Researcher: This site poses a problem of mixed charge. Lysines and acids sit close together on the target's helices, with a few greasy side chains between them, so a group that attracts one neighbour may repel the next. How does an antibody sort that out? The target is acyl carrier protein from Mollicutes, a small helical protein that carries growing fatty acyl chains.
Target sequence: MDYTDQIIKELKKQGVKGNLTSNTNLKEVGLDSLDLMDMVVKLEDKFNIMVPDEELENIKTIGDLDKLIIKLKG
Starting antibody, heavy and light variable domains: VH: QVQLQQSGAELARPGASVKLSCKASGYTFTDYYMNWVKQRTGQGLEWIGEIDPEDGITYYNEKFKGKATLTADKSSSTAYMQLSSLTSEDSAVYFCTRTNDLGDSPDVGIQYWGQGTLVTVSA VL: QAVVTQESALTTSPGETVTLTCRSSTGIPIKDARVNWVQEKPDHLFTGLIGGTSNRAPGVPARFSGSLIGDKAALTITGAQTEDEAIYFCALTHRGIRVFGGGTKLTVL

Modelled complex:
């Protein structure tokens, strides 16, 4: 299951600009750790998952987030 | 330009429900989250929750779960909030406000507000 | 839940610089939240001024600025004008949850 397109759509709705792919680094497009935390709360509701805070420390790219969502949906 | 037109005042009895509306114009309705805010007389503001009009997914302040239900109709560019099991504590002015909540956006926070809808709950 | 504290009232004069502050009374430091500032004028006329702690909304006069000062968020009005008389709310967003402060009534004499 691949959630990359849905993640990209949410990022754009959150105001992230640019050409986004699974390899895109989230900090390089302007998301700091506070922005990531706020976005993850919305993704939790959209995907009906709960993301442990320690998992957020390992998220660097859109692809990382896709893999985490796949893992948590399970 | 951007306008949020809210429905008229509501008078209700305890235990009833009311459904408030917020019609958006001047922008693409599904591109922005819609938020709802409560203001009681002489008190501050409370965030109730928000809805993504694109997919209908909602996020609530825990205090308002079970009290408020947010929906959106893309075809009419209208957001709705239903308040259920009304009590006198629900008497307030309710606002819809458009936000783009994350990051560095110059659309910044809660820039556009509806005019408010007064809800009065009396026995 | 979080309590957000603002000055209840402040008075300034035209041309003066005034700073309104916003503090979280919970364990969430203000630098771990995004802060919005909203202006309310008579008859429920609300306008967003600042989002993301420091980003001024389009069309908002340059005299309004947002920043962090120590453990507080601040809205600074440099060269206050009589039309700036209003109630100002801050709102903190942390992990998708928003909490408003009680509002500061600013009087410009």
């Amino acid at each position: 299951m691949d959630y990359t397109d849905q993640i990209i759509k949410e990022l754009k709705k959150q105001g992230v600009k640019g050409n986004l792919t699974s390899n895109t680094n989230l900090k390089e497009v302007g998301l700091d750790s506070l922005d990531l935390m706020d976005m993850v709360v919305k993704l939790e509701d959209k995907f009906n998952i709960m993301v442990p805070d320690e998992e957020l420390e390992n998220i660097k790219t859109i692809g990382d987030l896709d893999k985490l969502i796949i893992k948590l949906k399970g | 330009q951007v306008q949020l037109q809210q429905s008229g005042a509501e008078l209700a009895r305890p235990g009833a429900s009311v459904k408030l509306s917020c019609k958006a114009s001047g922008y693409t309705f599904t591109d922005y989250y819609m938020n709802w805010v409560k203001q009681r007389t002489g008190q501050g503001l409370e965030w109730i929750g928000e809805i993504d009009p694109e997919d209908g997914i909602t996020y609530y302040n825990e205090k308002f779960k079970g009290k408020a239900t947010l929906t959106a109709d893309k075809s009419s560019s209208t957001a709705y909030m239903q308040l259920s099991s009304l009590t006198s504590e629900d008497s307030a002015v309710y606002f819809c406000t458009r936000t783009n909540d994350l990051g560095d956006s110059p659309d910044v926070g809660i820039q556009y507000w509806g005019q408010g809808t007064l809800v009065t709950v009396s026995a | 839940q979080a309590v957000v504290t603002q000055e209840s009232a402040l008075t300034t004069s035209p041309g003066e610089t005034v700073t309104l502050t916003c503090r979280s009374s919970t364990g969430i430091p203000i630098k771990d939240a995004r802060v919005n500032w909203v202006q309310e004028k008579p008859d429920h006329l609300f306008t967003g001024l600042i989002g993301g702690t420091s980003n001024r909304a389009p069309g908002v006069p340059a005299r309004f600025s947002g920043s962090l000062i120590g453990d507080k968020a601040a809205l600074t009005i440099t060269g206050a004008q009589t039309e700036d008389e209003a109630i100002y709310f801050c709102a903190l967003t942390h992990r998708g949850i928003r909490v408003f402060g009680g509002g500061t009534k600013l009087t410009v004499l």

Modeller: Residues are numbered sequentially along each chain, not by an antibody scheme. Structures and outcomes alike are computed, not measured, so every effect on binding here is a prediction. For the starting antibody, the model finds no dependable placement on the target.

Researcher: Trial 1 pairs heavy E50L in CDR-H2 with heavy D104S in CDR-H3. What happens?

Modeller: The pair ranks lower than the start, which remains the working design. Both substitutions remove an acid, one for a greasy side chain and one for a small polar one. Neither version has a trustworthy pose, so contacts can't explain the result.

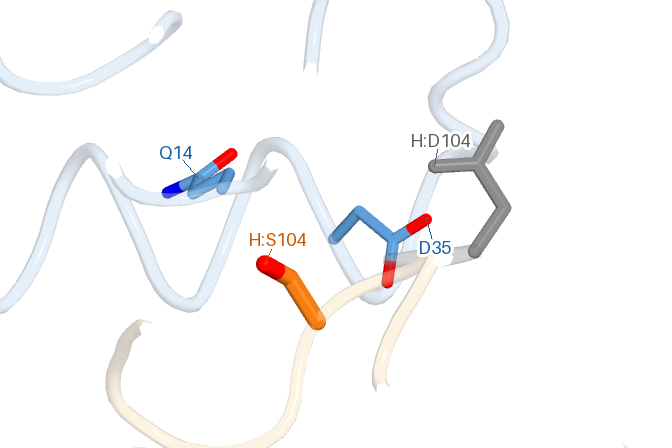
Heavy D104S, with the old side chain in gray, the new one in orange and target Gln14 and Asp35 in blue; the old binder is laid onto the new pose. These views use one predicted model apiece and draw its polar contacts as dashes; the text counts only contacts that most of the models share.

Researcher: Trial 2 makes heavy I57Y in CDR-H2 and light G96D in CDR-L3.

Modeller: Together they are predicted to be deleterious, and the start is kept. Tyrosine brings an aromatic ring and a hydroxyl; aspartate brings a negative charge. Again there is no reliable pose before or after, so the cause stays open, as does each substitution's share.

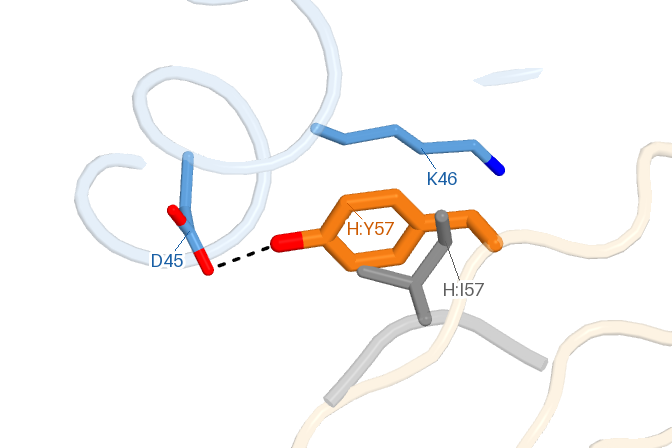
Heavy I57Y, with target Asp45 and Lys46.

Researcher: Trial 3 returns to the start and makes heavy E54D in CDR-H2 and heavy D104R in CDR-H3.

Modeller: This pair is predicted to be beneficial and becomes the working design. Heavy Asp54 now forms a salt bridge with target Lys9, while heavy Arg104 only grazes Gly30. The opposite charges at Lys9 probably contribute, but the old pose is too uncertain for comparison, and the trial can't divide the gain.

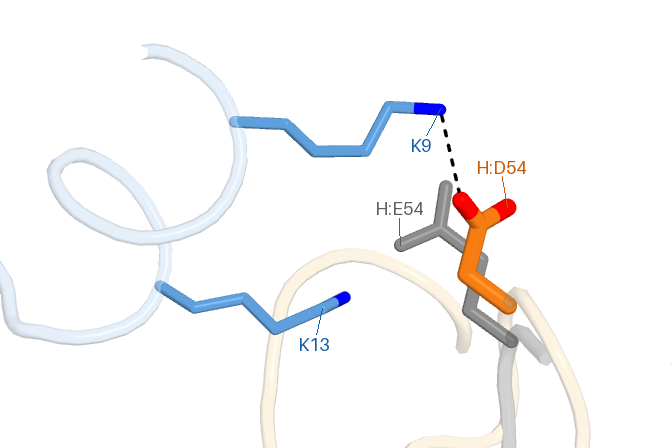
Heavy E54D, with target Lys9 and Lys13.

Researcher: Trial 4 adds heavy I57Y and heavy T58I, neighbours in CDR-H2.

Modeller: The complex is predicted to be stabilized by a large margin, and both substitutions are carried forward. Heavy Ile57 lies against target Asp45 and Lys46. Tyr57 keeps that contact and adds hydrogen bonds to Asp45, at both its side chain and its backbone. Position 58 merely grazes Asp45 either way. Nearby, heavy Asp52 trades a salt bridge with Lys46, and an unfavourable closeness to Glu10, for a salt bridge with Lys9. Tyrosine's added polar group likely helps, though the two substitutions arrive together.

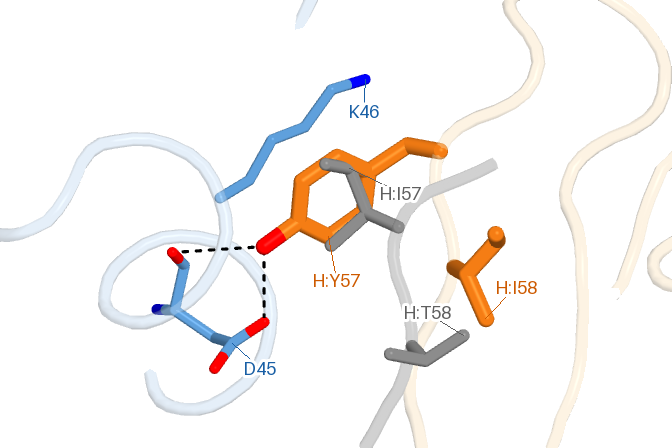
Heavy I57Y and T58I, with target Asp45 and Lys46.

Researcher: Trial 5 makes heavy D101N and S105G, both in CDR-H3.

Modeller: The modelled interaction gets much weaker, so the working design stands. Heavy Asp101 has a salt bridge with target Lys42 and a hydrogen bond to Gln14, despite sitting near the like-charged Glu10. Asn101 only skims Lys13 and Gln14. Ser105 has a slight contact with Gly15, which glycine loses. Losing the charge that pairs with Lys42 is a plausible reason, but the pair isn't separated.

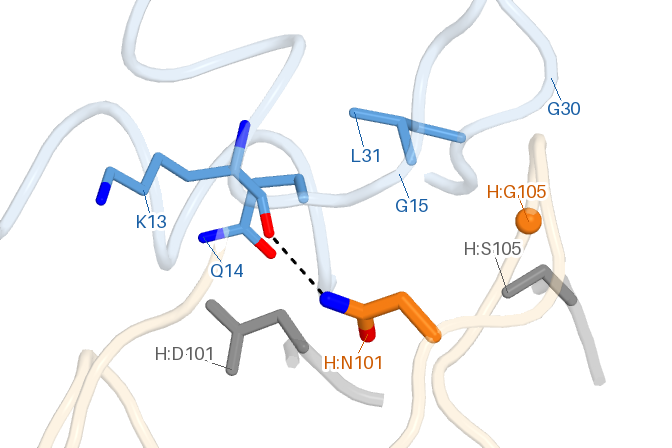
Heavy D101N and S105G, with target Lys13, Gln14, Gly15, Gly30 and Leu31; the old binder is laid onto the new pose.

Researcher: Trial 6 combines heavy D52S in CDR-H2 with light A33L in CDR-L1.

Modeller: This is expected to hurt badly, and neither substitution is kept. Heavy Asp52 bridges to target Lys9 and Lys13, whereas light Ala33 has only a marginal contact with Leu34. The variant has no dependable pose. Serine is polar but uncharged, so it can't replace those salt bridges, which may explain much of the loss.

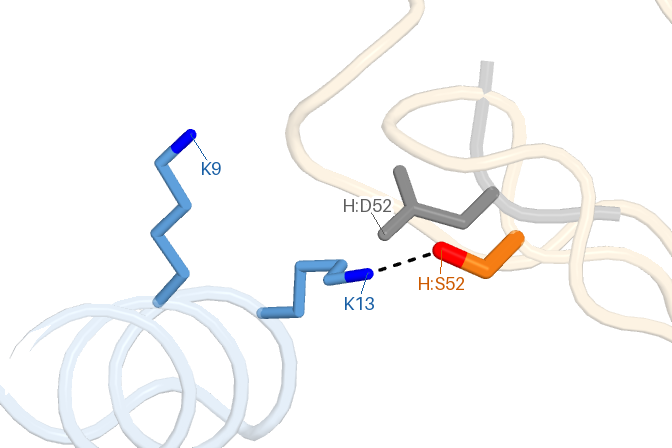
Heavy D52S, with target Lys9 and Lys13.

Researcher: Trial 7 puts heavy D31L in CDR-H1 alongside heavy D54V in CDR-H2.

Modeller: The pair ranks far lower, and the working design is unchanged. Heavy Asp54 holds a salt bridge with target Lys9; Asp31 just skims Lys13. With both acids replaced by greasy side chains, the model no longer places the antibody reliably. The lost charge pairing at Lys9 is the likelier culprit, though that is an inference.

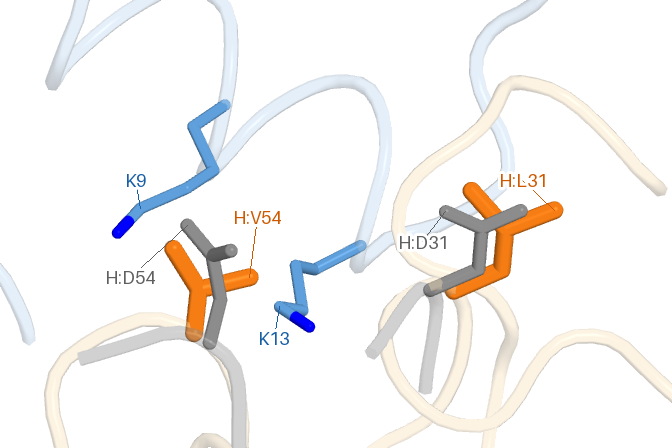
Heavy D54V and D31L, with target Lys9 and Lys13; the variant is laid onto the earlier design's pose.

Researcher: Trial 8 makes heavy Y32D in CDR-H1 and light R34N in CDR-L1.

Modeller: Together they are predicted to be deleterious, so neither is adopted. Light Arg34 bridges to target Asp32 and Asp35 and rests against Leu34; Asn34 keeps just a hydrogen bond to Asp35. Heavy position 32 skims Lys13 before and after. Heavy Arg104 gains a salt bridge with Asp38, apparently too little to compensate. Asparagine's missing positive charge fits the decline.

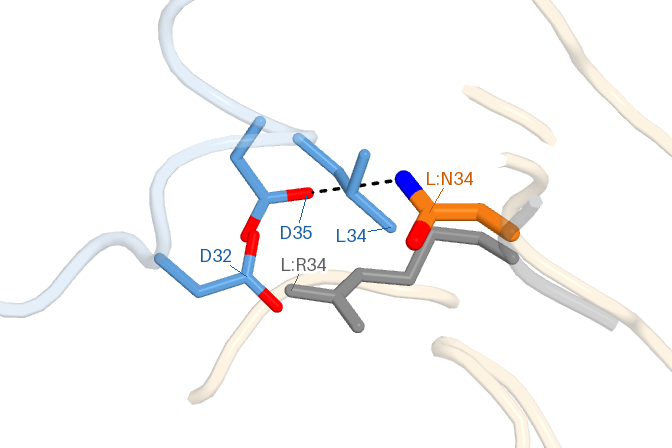
Light R34N, with target Asp32, Leu34 and Asp35.

Researcher: Trial 9 reverses one earlier change with heavy Y57I and adds light R95L in CDR-L3.

Modeller: The complex is predicted to be strongly destabilized, and Tyr57 stays. Ile57 still lies against target Asp45 and Lys46 but loses the hydrogen bonds to Asp45. Heavy Asp52 and Asp55 also lose their salt bridges with Lys9. Light Leu95 keeps all of arginine's contacts: Met37, Val41 and a hydrogen bond from its own backbone to Asp38. That points towards position 57, without proving it.

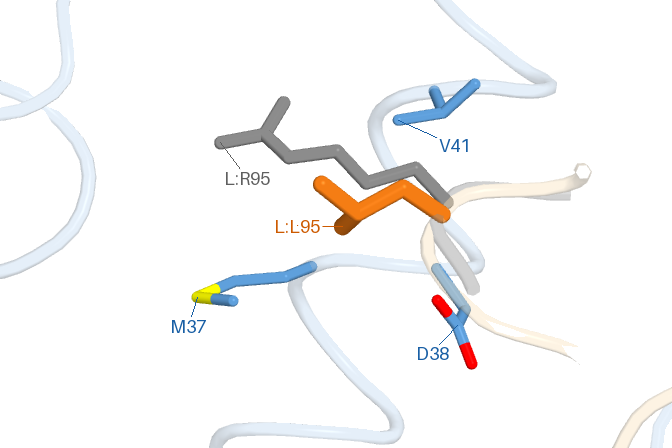
Light R95L, with target Met37, Asp38 and Val41.

Researcher: Trial 10 tests heavy R104Y in CDR-H3 with light R34L in CDR-L1.

Modeller: The pair is expected to hurt a great deal, and both arginines remain. In the working design, heavy Arg104 bridges to target Asp35, and light Arg34 to Asp32 and Asp35. Tyr104 only skims the loop residues around Gly30, while Leu34 keeps contact with target Leu34 and Asp35 but has no charge to offer. Losing two positive groups beside acids is a reasonable explanation.

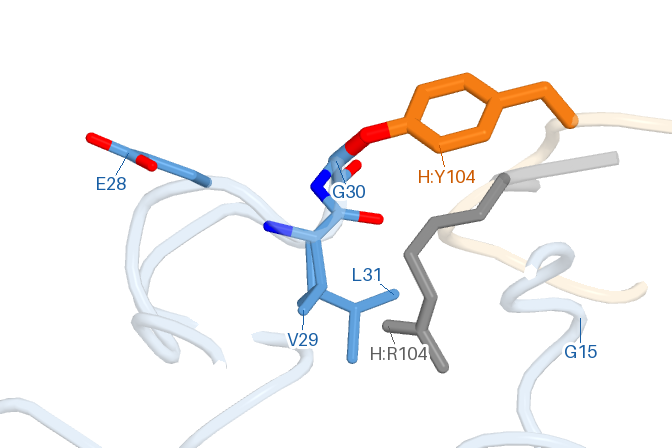
Heavy R104Y, with target Gly15, Glu28, Val29, Gly30 and Leu31; the old binder is laid onto the new pose.

Researcher: Trial 11 makes heavy Y33M in CDR-H1 and heavy D52L in CDR-H2.

Modeller: It ranks far lower and is not carried forward. Heavy Tyr33 hydrogen-bonds to target Glu10 and covers part of Glu10 and Lys13, beside Asp52's salt bridges with Lys9 and Lys13. The variant has no reliable pose. Methionine and leucine offer neither the hydroxyl nor the charge, which probably matters here.

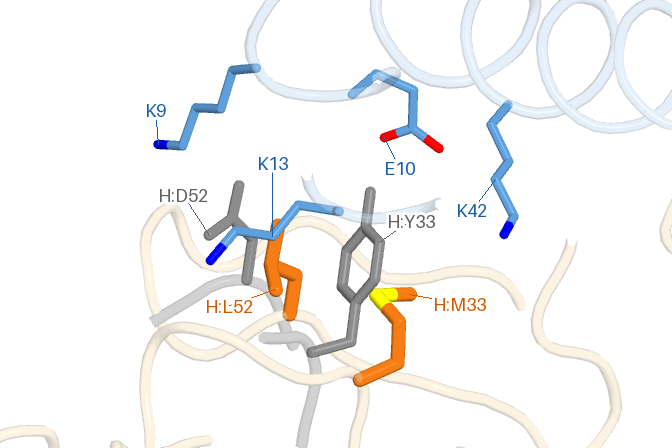
Heavy Y33M and D52L, with target Lys9, Glu10, Lys13 and Lys42.

Researcher: Trial 12 is a single substitution, heavy D107P in CDR-H3.

Modeller: It is predicted to be neutral, and the working design keeps Asp107. That aspartate only skims target Lys17, and Pro107 has no lasting contact. With so little at stake there, a flat result is unsurprising.

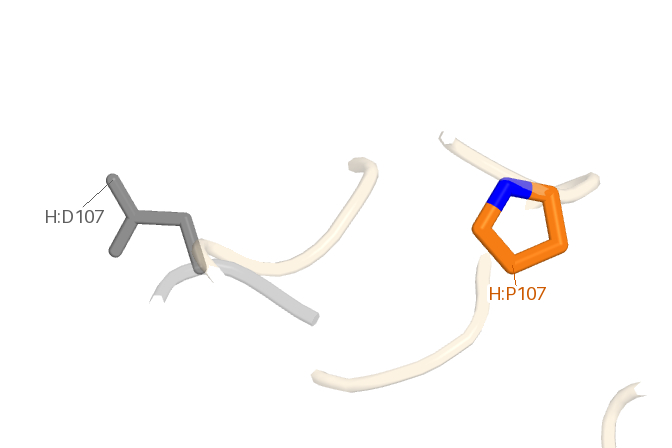
Heavy D107P, with no target residue close enough to be drawn; the old binder is laid onto the new pose.

Researcher: Trial 13 makes heavy Y57I again, now with light R95K.

Modeller: The modelled interaction gets far weaker, and neither change is kept. Ile57 retains only a slight contact with target Lys46, and the heavy-chain salt bridges with Lys9 from Asp52 and Asp55 disappear. Light Lys95 still touches Met37 but loses Val41 and the backbone hydrogen bond to Asp38. Ile57 lacks tyrosine's hydrogen-bonding group, which may account for part of the drop.

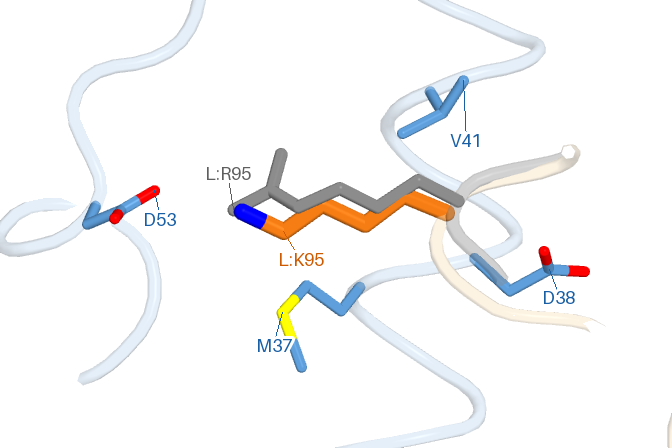
Light R95K, with target Met37, Asp38, Val41 and Asp53.

Researcher: Trial 14 makes light G96Y alone, in CDR-L3.

Modeller: This one is predicted to be beneficial, and it becomes the working design. Light Gly96 only grazes target Asp38. Tyr96 covers parts of Val41, Lys42 and Asp45 and hydrogen-bonds to Asp45. A large aromatic side chain with a hydroxyl plausibly suits this mixed patch, and here the credit belongs to one substitution.

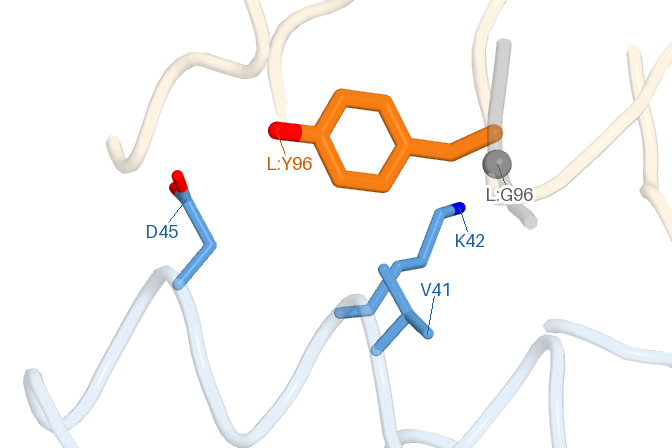
Light G96Y, with target Val41, Lys42 and Asp45.

Researcher: Trial 15 makes light P29D in CDR-L1.

Modeller: No real change is expected, and Pro29 stays. Neither residue has a steady contact with the target, so the added charge has nothing close to act on.

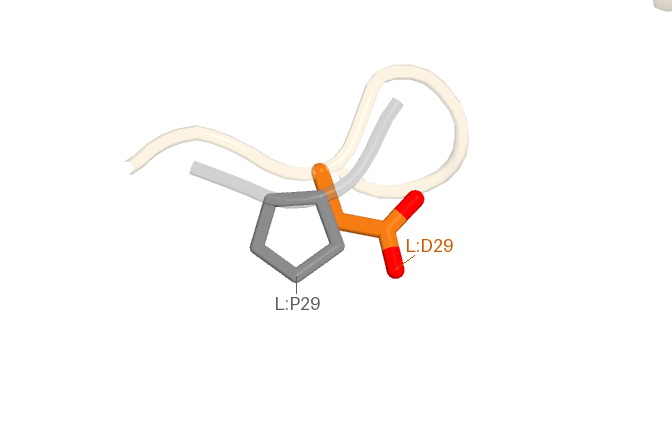
Light P29D, with no target residue close enough to be drawn.

Researcher: Which design is the overall best, then?

Modeller: The one from trial 14. It carries heavy E54D, I57Y, T58I and D104R plus light G96Y, and it ranks far higher than the start, with a confident modelled interface.
Final design: VH: QVQLQQSGAELARPGASVKLSCKASGYTFTDYYMNWVKQRTGQGLEWIGEIDPDDGYIYYNEKFKGKATLTADKSSSTAYMQLSSLTSEDSAVYFCTRTNDLGRSPDVGIQYWGQGTLVTVSA VL: QAVVTQESALTTSPGETVTLTCRSSTGIPIKDARVNWVQEKPDHLFTGLIGGTSNRAPGVPARFSGSLIGDKAALTITGAQTEDEAIYFCALTHRYIRVFGGGTKLTVL

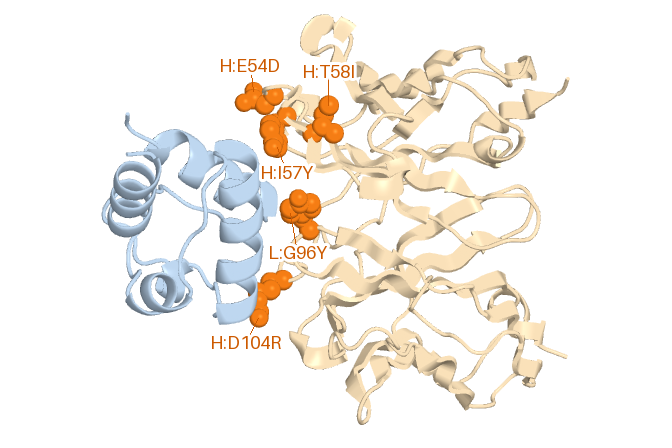
The whole final complex, with the target pale blue, the binder pale orange and the side chains that differ from the start as orange spheres.

Researcher: What does this target want from a binder?

Modeller: The predictions favor acids in CDR-H2 facing the target's lysines. Heavy Asp52, Asp54 and Asp55 engage Lys9, with Asp52 also reaching Lys13 and Asp55 reaching Lys46. Serine or leucine at 52, and valine at 54, appear only in pairs that rank far lower. Glu50 bridges to Lys42 in the final model, but its one test has no reliable pose.

Around Asp45, they favor tyrosine at heavy 57 and light 96, where a ring and a hydroxyl can both be used. The evidence is cleanest for light 96. Heavy Tyr57 does well in trial 4 but not in trial 2, where it comes with light G96D on the unplaced start, so its benefit may depend on context. Heavy Tyr33 looks useful beside Glu10, though it is tested only alongside D52L.

Beside Asp32 and Asp35, light position 34 wants a positive charge: asparagine and leucine both come with losses, again in pairs. At light 95, the backbone contact with Asp38 seems worth keeping, but the need for arginine itself is unproven.

The main thing to avoid is swapping a charge that faces its opposite for a neutral or greasy side chain. Substitutions away from the contact surface, like those at heavy 107 and light 29, promise little.